# Side-chain replacements in a minibinder for YbeY

The target is the endoribonuclease YbeY from Chloroflexota, possibly a single domain of it. Its site consists mainly of helices and loops, where acidic residues lie among aromatic and aliphatic ones. The binder is a helical miniprotein of 72 residues. All structures here are predicted, and the binding outcomes are computed from them rather than measured.

Target sequence: MITIQKSQDNLAEIDLSLIKAAVENTLFYLDQLDVDITIQLTDDREIAELNQTYRGEAKATDVLSFNQDFNDPETGNLYLGDIIISIETAAEQAPDYDLSLDEEIAFLAIHGTLHLSGYDHFEPDEKEEMWKIQDKIFLMTMEQFQEKF

Starting binder sequence: SMSYRERAKAILKDVGISEERVEKLDAFDEETLRSLAENLEKEVKELEGAKTHEERIKPVARIFRGYIELLQ

Here is the predicted structure of the unmutated complex.
Amino acid sequence: MITIQKSQDNLAEIDLSLIKAAVENTLFYLDQLDVDITIQLTDDREIAELNQTYRGEAKATDVLSFNQDFNDPETGNLYLGDIIISIETAAEQAPDYDLSLDEEIAFLAIHGTLHLSGYDHFEPDEKEEMWKIQDKIFLMTMEQFQEKF
Amino acid sequence: SMSYRERAKAILKDVGISEERVEKLDAFDEETLRSLAENLEKEVKELEGAKTHEERIKPVARIFRGYIELLQ
């Protein structure tokens, strides 16, 4: 199950169906069934505090991933972890890419989901493989949503 | 050597565009297909040079916009 939460009600309106589809397509590509993920949409201040607390880096970032890998006794699924995305950073970046805010967040959610699923690599060739998969999933997801319109 | 149609189709298939959408390229004239193929090849080269995930977003967005706008 994919749970999407906003830290504050005053954050920008987001098309949750696009973000959910992006994460579902990533999990489908990876053949990961019966997993649970939380997407937390927040601001720059909160993500910087999390980055300092858990990574020792006192700076804002666009996305953080916290791998958990435990079986949730209430769902019976593997809880893969949490993906934290700053809406403020995404909103600043999206116009430069000619993307909507929803599309930018979807891209970051794919990136974060790949990291939770074991694409946490330090070698350049492993990073390139992850990025090619990330691009493919993003384009496929965008194609699916364009067909609805 | 490959035609512009074949070059454009190959890139779109490789990046994961559905076969149904790729086949719609058969409806376009050679000049449109040449422009599309050249733009796609440019973006693929930019992706091959990317050093961060952030550097990939812009060329990926251009692939999406260029091909989707053509099909509408």
């Amino acid at each position: 199950m994919i749970t999407i939460q906003k830290s504050q009600d005053n954050l920008a309106e987001i098309d949750l169906s696009l973000i959910k589809a992006a994460v579902e397509n990533t999990l489908f590509y990876l053949d990961q069934l019966d997993v649970d993920i939380t997407i937390q949409l927040t601001d720059d201040r909160e993500i910087a505090e999390l980055n300092q607390t858990y990574r020792g880096e006192a700076k804002a970032t666009d996305v953080l991933s916290f791998n958990q890998d435990f079986n949730d006794p209430e769902t019976g699924n593997l809880y893969l972890g949490d993906i934290i995305i700053s809406i403020e950073t995404a909103a600043e970046q999206a116009p430069d890419y000619d993307l909507s805010l929803d599309e930018e967040i979807a891209f970051l959610a794919i990136h974060g989901t790949l990291h939770l699923s074991g694409y946490d690599h330090f070698e350049p060739d492993e990073k390139e493989e992850m990025w090619k998969i990330q691009d493919k999933i993003f384009l496929m997801t965008m194609e699916q949503f364009q067909e609805k319109f | 050597s490959m035609s512009y149609r074949e070059r454009a189709k190959a890139i779109l298939k490789d990046v994961g565009i559905s076969e149904e959408r790729v086949e719609k390229l058969d409806a376009f004239d050679e000049e449109t297909l040449r422009s599309l193929a050249e733009n796609l090849e440019k973006e693929v080269k930019e992706l091959e040079g990317a050093k961060t995930h952030e550097e990939r977003i812009k060329p990926v967005a251009r692939i999406f916009r260029g091909y989707i706008e053509l099909l509408q």

The binder meets the site chiefly through helix 4, with further contacts from helix 1, helix 2 and the loop between them. Every replacement is in the binder. Each variant is made from, and compared with, the template: the best design so far.

## Arginine 56 to methionine, isoleucine 57 to leucine

What happens when these helix 4 neighbours change together? Predicted affinity falls sharply. In the template, Arg56 lies against the target's Trp131 and forms a salt bridge with Asp135, while Ile57 rests on target Tyr97 and Phe107. Methionine cannot form that bridge, and leucine branches differently. The variant has no reliable pose, and either replacement could be responsible.

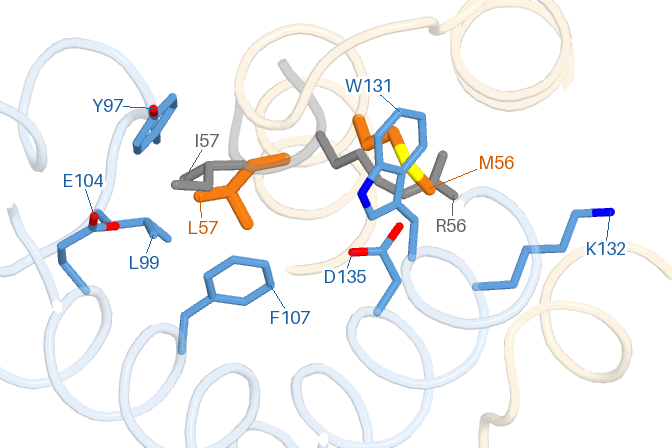
Arginine 56 to methionine and isoleucine 57 to leucine near target Tyr97, Phe107, Trp131 and Asp135, with old side chains gray, new ones orange and target residues blue. Throughout, dashed lines are the polar contacts of just the one model drawn; only those that persist from model to model count as bonds in the text.

## Arginine 65 to lysine

Does it matter which basic residue sits here in helix 4? Computed binding is essentially unchanged. Lysine keeps the salt bridge to the target's Glu103 but loses arginine's hydrogen bond to the Asp98 backbone, suggesting that charge matters more than that bond. The template keeps arginine.

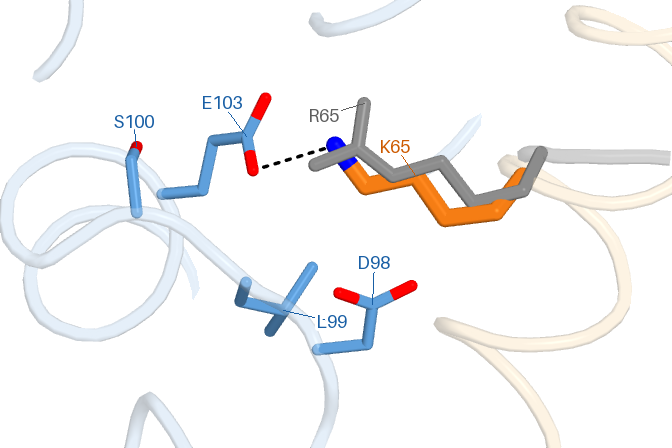
Arginine 65 to lysine, beside target Asp98 and Glu103.

## Arginine 56 to alanine, isoleucine 57 to methionine

How does a short side chain paired with a flexible one fare? The pair is expected to hurt. Alanine cannot reach the target's Asp135, and methionine changes the shape offered to Tyr97 and Phe107. The model cannot place this variant with confidence, and the two effects are inseparable.

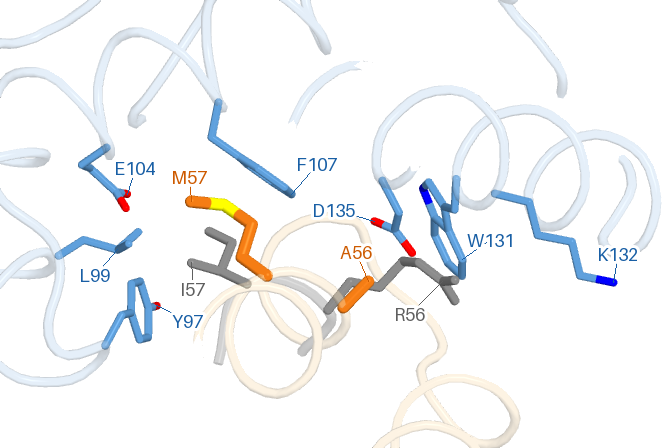
Arginine 56 to alanine and isoleucine 57 to methionine, overlaid on the template pose near target Tyr97, Phe107 and Asp135.

## Isoleucine 17 to phenylalanine, phenylalanine 64 to tryptophan

What do larger side chains do in the first loop and helix 4? The modelled interface deteriorates. Ile17 only grazes the target's Leu139 and Glu143, while Phe64 lies against Met142. Crowding at either position is possible, but the pose is too uncertain to tell.

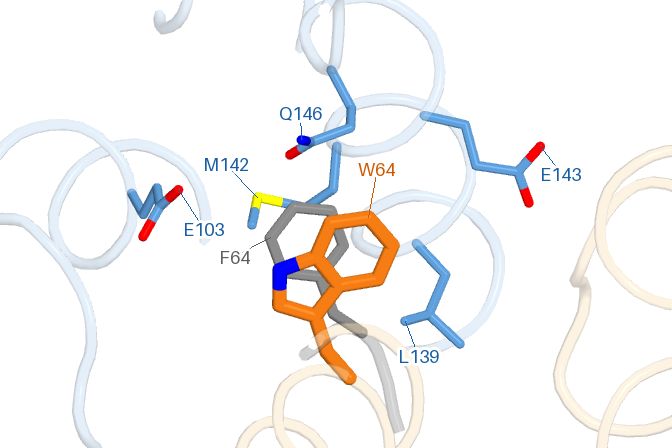
Phenylalanine 64 to tryptophan, near target Leu139, Met142 and Glu143.

## Lysine 58 to aspartate

What follows from reversing this charge in helix 4? By the model, the variant is much less likely to bind. Lys58 rests on the target's Tyr97, between acidic Asp96 and Asp98. No dependable pose emerges, but a short acid plausibly loses that packing and repels its surroundings.

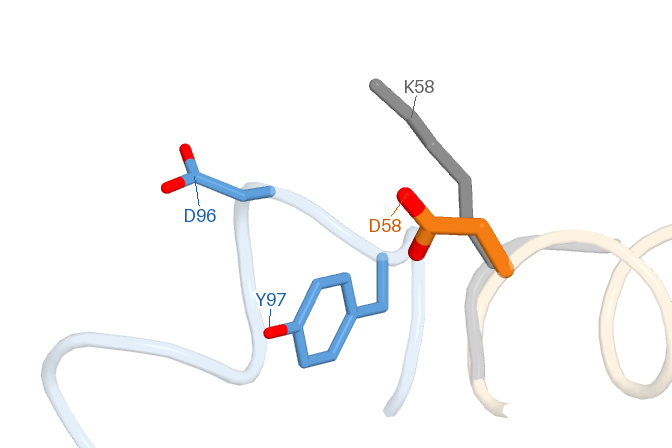
Lysine 58 to aspartate, overlaid on the template pose beside target Asp96 and Tyr97.

## Threonine 52 to aspartate

What does an acid do in the loop before helix 4? Predicted affinity holds steady. Both side chains merely brush the target's Trp131, so this position seems peripheral. The template is retained.

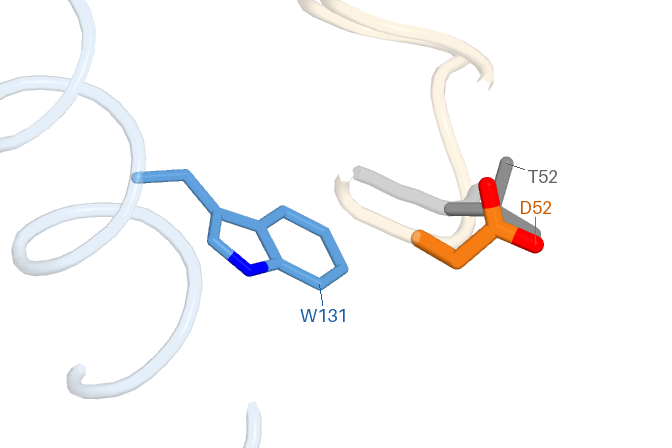
Threonine 52 to aspartate, beside target Trp131.

## Glutamate 54 to leucine, arginine 65 to tyrosine

How does helix 4 fare without these two charges? Computed binding goes down steeply. Leucine removes a like-charge approach to the target's Asp62, but tyrosine gives up the salt bridge to Glu103. The lost bridge is a plausible cause, though the replacements come together and the pose is unresolved.

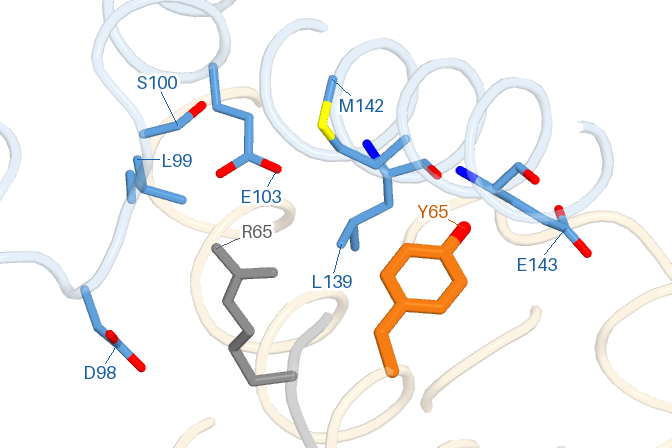
Arginine 65 to tyrosine, overlaid on the template pose near target Asp98 and Glu103.

## Histidine 53 to arginine, isoleucine 57 to valine

What if one helix 4 residue grows while another shrinks? The variant is less likely to bind, by the model. His53 hydrogen-bonds to the target's Asp62 and nestles against His111 and Trp131. Arginine may fit poorly there, or valine may cover less of Tyr97 and Phe107; the uncertain pose cannot distinguish these explanations.

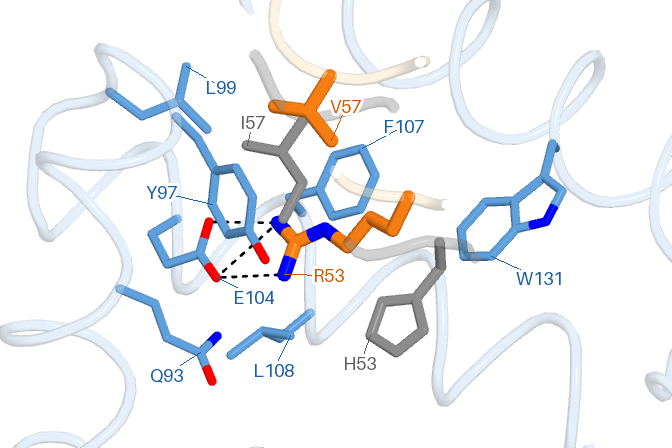
Histidine 53 to arginine and isoleucine 57 to valine, near target Tyr97, Phe107 and Trp131.

## Isoleucine 17 to leucine

Does swapping isomers in the first loop matter? Predicted affinity falls, and the variant lacks a trustworthy pose. Ile17 has only glancing contact with the target's Leu139 and Glu143, so its contacts do not explain the result.

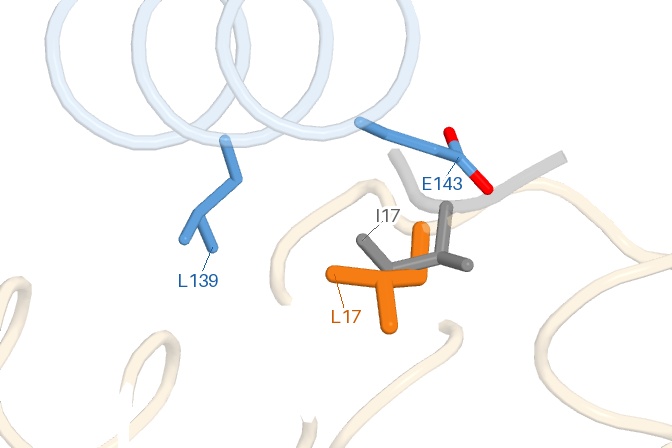
Isoleucine 17 to leucine, near target Leu139 and Glu143.

## Arginine 21 to leucine

What does a nonpolar residue do here in helix 2? The modelled interface improves. Arg21 lies along the target's Glu143 and Glu147, forming a salt bridge with the latter. Leucine gives up that bridge, stays against Glu143 and reaches Phe149.

Elsewhere, binder His53 gains target Phe107 but loses its bond to Asp62, and binder Ile57 gains target Leu99. The added nonpolar packing may outweigh the lost polar contacts. This variant becomes the template, carrying Leu21 forward.

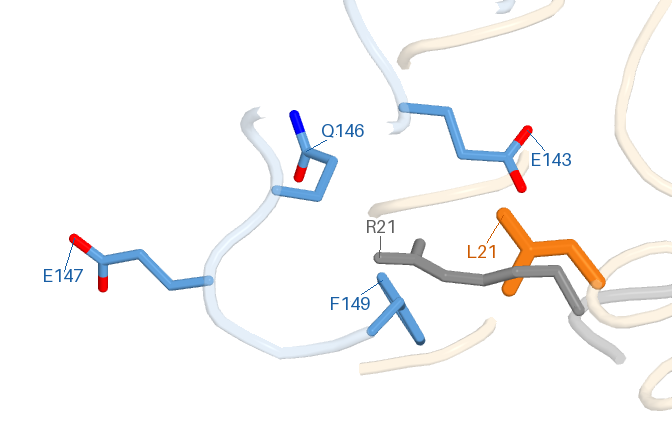
Arginine 21 to leucine, near target Glu143, Glu147 and Phe149.

## Lysine 58 to tyrosine, leucine 71 to phenylalanine

What comes of adding two aromatic rings to helix 4? Computed binding goes down a long way. In this template, Lys58 skims the target's Asp96 and Tyr97, and Leu71 leans on Phe149. Lost charge or added bulk could be responsible, but no reliable pose is available to show which.

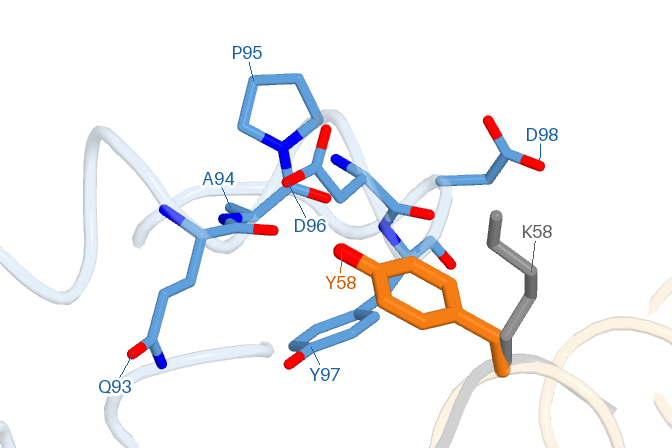
Lysine 58 to tyrosine, overlaid on the template pose near target Asp96, Tyr97 and Asp98.

## Histidine 53 to glutamate

How does an acid fare at the start of helix 4? It is expected to hurt badly. His53 now sits against the target's Phe107, His111 and Trp131. The variant's placement is uncertain, but glutamate lacks a ring for these aromatic neighbours and brings negative charge near target Asp62.

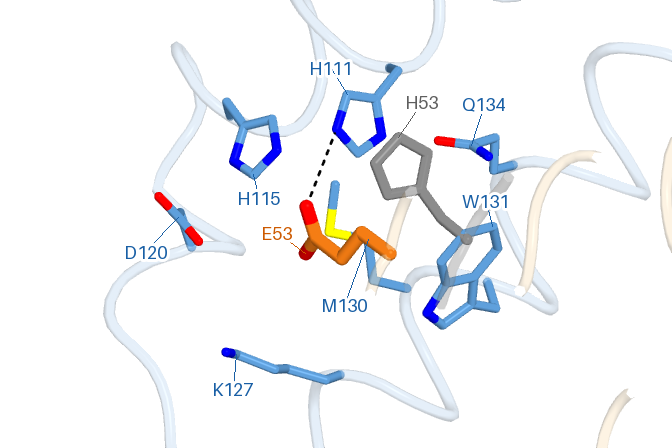
Histidine 53 to glutamate, near target His111, Trp131 and Gln134.

## Arginine 56 to phenylalanine

What happens with an aromatic ring at this position? Predicted affinity falls steeply, with no settled pose. Phenylalanine could in principle lie against the target's Trp131, but cannot pair with Asp135. This single replacement points to the salt bridge, consistent with the methionine and alanine variants.

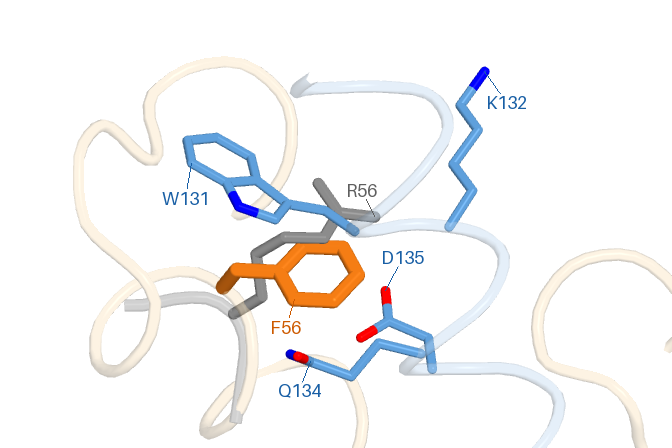
Arginine 56 to phenylalanine, overlaid on the template pose near target Trp131 and Asp135.

## Arginine 65 to leucine

How does leucine fare at this arginine position? The modelled interface deteriorates severely, and the pose becomes unreliable. Leucine can bond to neither the target's Glu103 nor the Asp98 backbone. Since lysine is tolerated and the tyrosine variant fares poorly, positive charge appears to be the requirement.

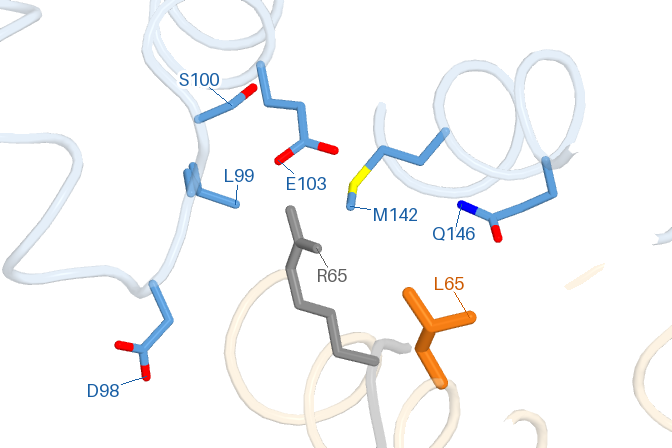
Arginine 65 to leucine, overlaid on the template pose near target Asp98 and Glu103.

## Phenylalanine 64 to arginine

What does a positive charge do here on this acidic target? By the model, binding becomes far less likely. Phe64 covers the target's Leu139, Met142 and Glu143. The variant cannot be placed reliably, but arginine probably suits this largely nonpolar patch poorly, despite the acid nearby.

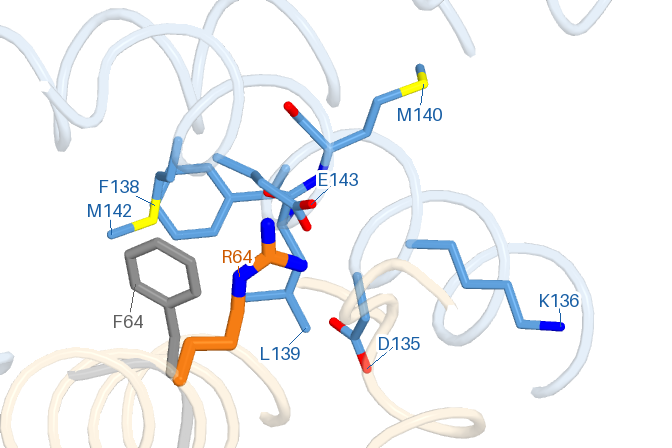
Phenylalanine 64 to arginine, overlaid on the template pose near target Leu139, Met142 and Glu143.

## Arginine 56 to glutamate

What is the effect of reversing this charge? Computed binding goes down sharply, leaving no credible pose. Glutamate would face the target's Asp135 with a like charge. Uncharged replacements also fare poorly, so losing arginine's salt bridge may be enough without added repulsion.

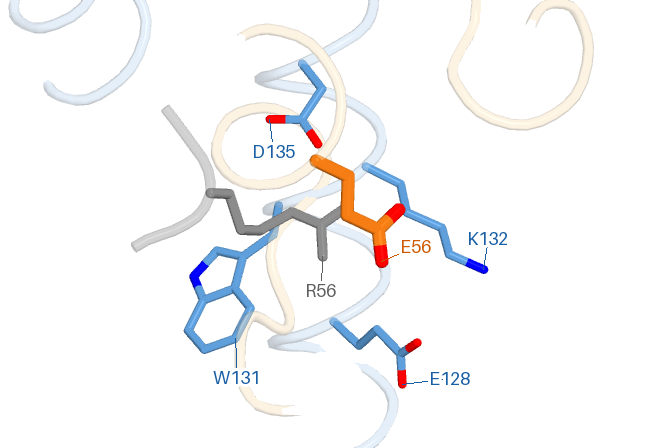
Arginine 56 to glutamate, overlaid on the template pose near target Trp131 and Asp135.

## Isoleucine 57 to threonine, phenylalanine 64 to asparagine

How do smaller, polar residues fare along helix 4? Together they are expected to hurt greatly. Ile57 sits among the target's Tyr97, Leu99 and Phe107, and Phe64 covers Leu139 and Met142. Both replacements remove nonpolar surface, a likely cause, though the pose is indeterminate and neither is isolated.

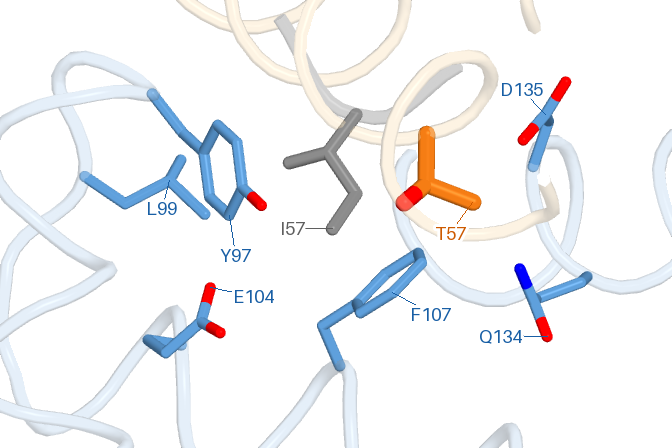
Isoleucine 57 to threonine, overlaid on the template pose near target Tyr97, Leu99 and Phe107.

## Isoleucine 57 to serine

What does a small hydroxyl side chain do on its own? Predicted affinity falls. Serine still touches the target's Tyr97 and gains a hydrogen bond to Asp135, but loses Leu99 and Phe107. Binder His53 also moves from target His111 toward Gln134 and Asp135. The new polar contacts apparently do not repay the lost packing.

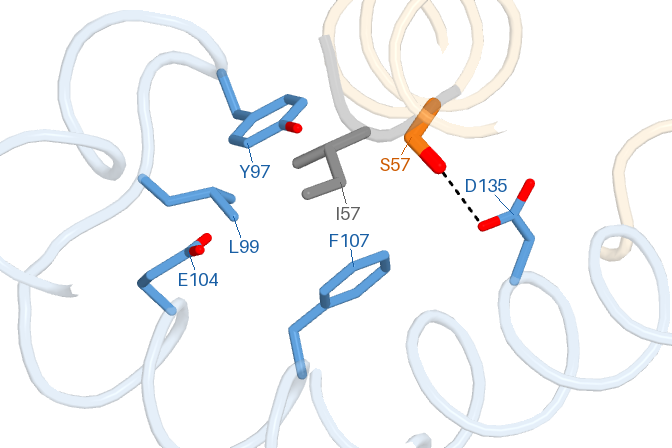
Isoleucine 57 to serine, near target Tyr97, Leu99, Phe107 and Asp135.

## Lysine 58 to arginine, leucine 71 to valine

What follows from these two conservative replacements in helix 4? Computed binding goes up substantially. Where lysine only skims the target, Arg58 hydrogen-bonds to the Asp96 backbone and lies against Tyr97. Val71 gives up target Phe149 and makes no lasting contact.

Elsewhere, binder His53 regains its bond to target Asp62 and binder Val60 reaches target Phe107, while binder Leu21 loses target Phe149. Arginine's new contacts are an attractive explanation, but neither replacement is tested alone. Both are carried forward.

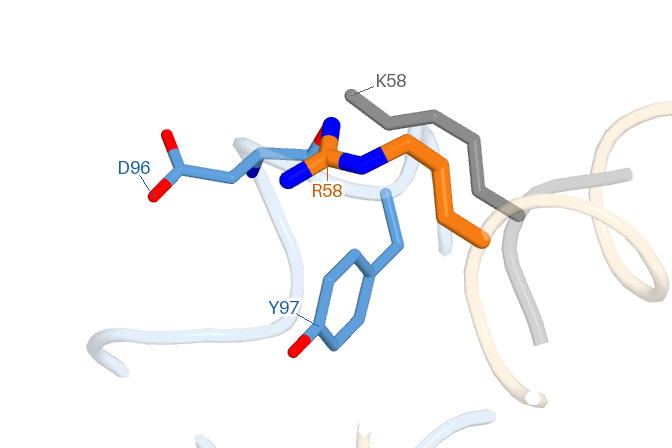
Lysine 58 to arginine, beside target Asp96 and Tyr97.

## What this target wants from a binder

The best design combines arginine 21 to leucine, lysine 58 to arginine and leucine 71 to valine. Its modelled interface is confident, and its predicted binding is far above that of the starting design.

Final binder sequence: SMSYRERAKAILKDVGISEELVEKLDAFDEETLRSLAENLEKEVKELEGAKTHEERIRPVARIFRGYIELVQ

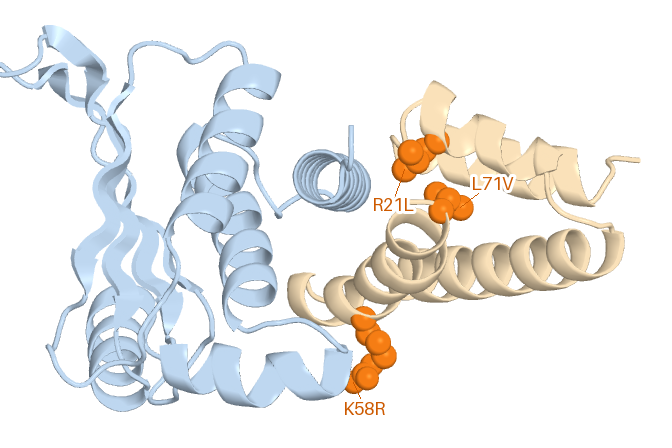
The whole final complex, with the target pale blue, the binder pale orange and side chains that differ from the start as orange spheres.

The predictions favor a nonpolar face on helix 4. Binder Ile57 meets target Tyr97 and Phe107, and binder Phe64 meets target Leu99 and Met142. The binder's Val60, Ala61 and Ile68 complete this face, though they are untested.

Around it, the predictions favor long basic side chains: Arg56 for target Asp135, arginine or lysine at 65 for target Glu103, and Arg58 for target Asp96 and Tyr97, this last supported only together with Val71. They also favor histidine at binder position 53, by target Asp62 and His111, and isoleucine at 17. At 21 they prefer leucine to arginine, so not every salt bridge appears worth keeping, while position 52 tolerates an acid.

The predictions argue against acids at binder positions 53, 56 and 58, against removing the positive charge at 56 or 65, and against small polar or charged residues in place of Ile57 and Phe64.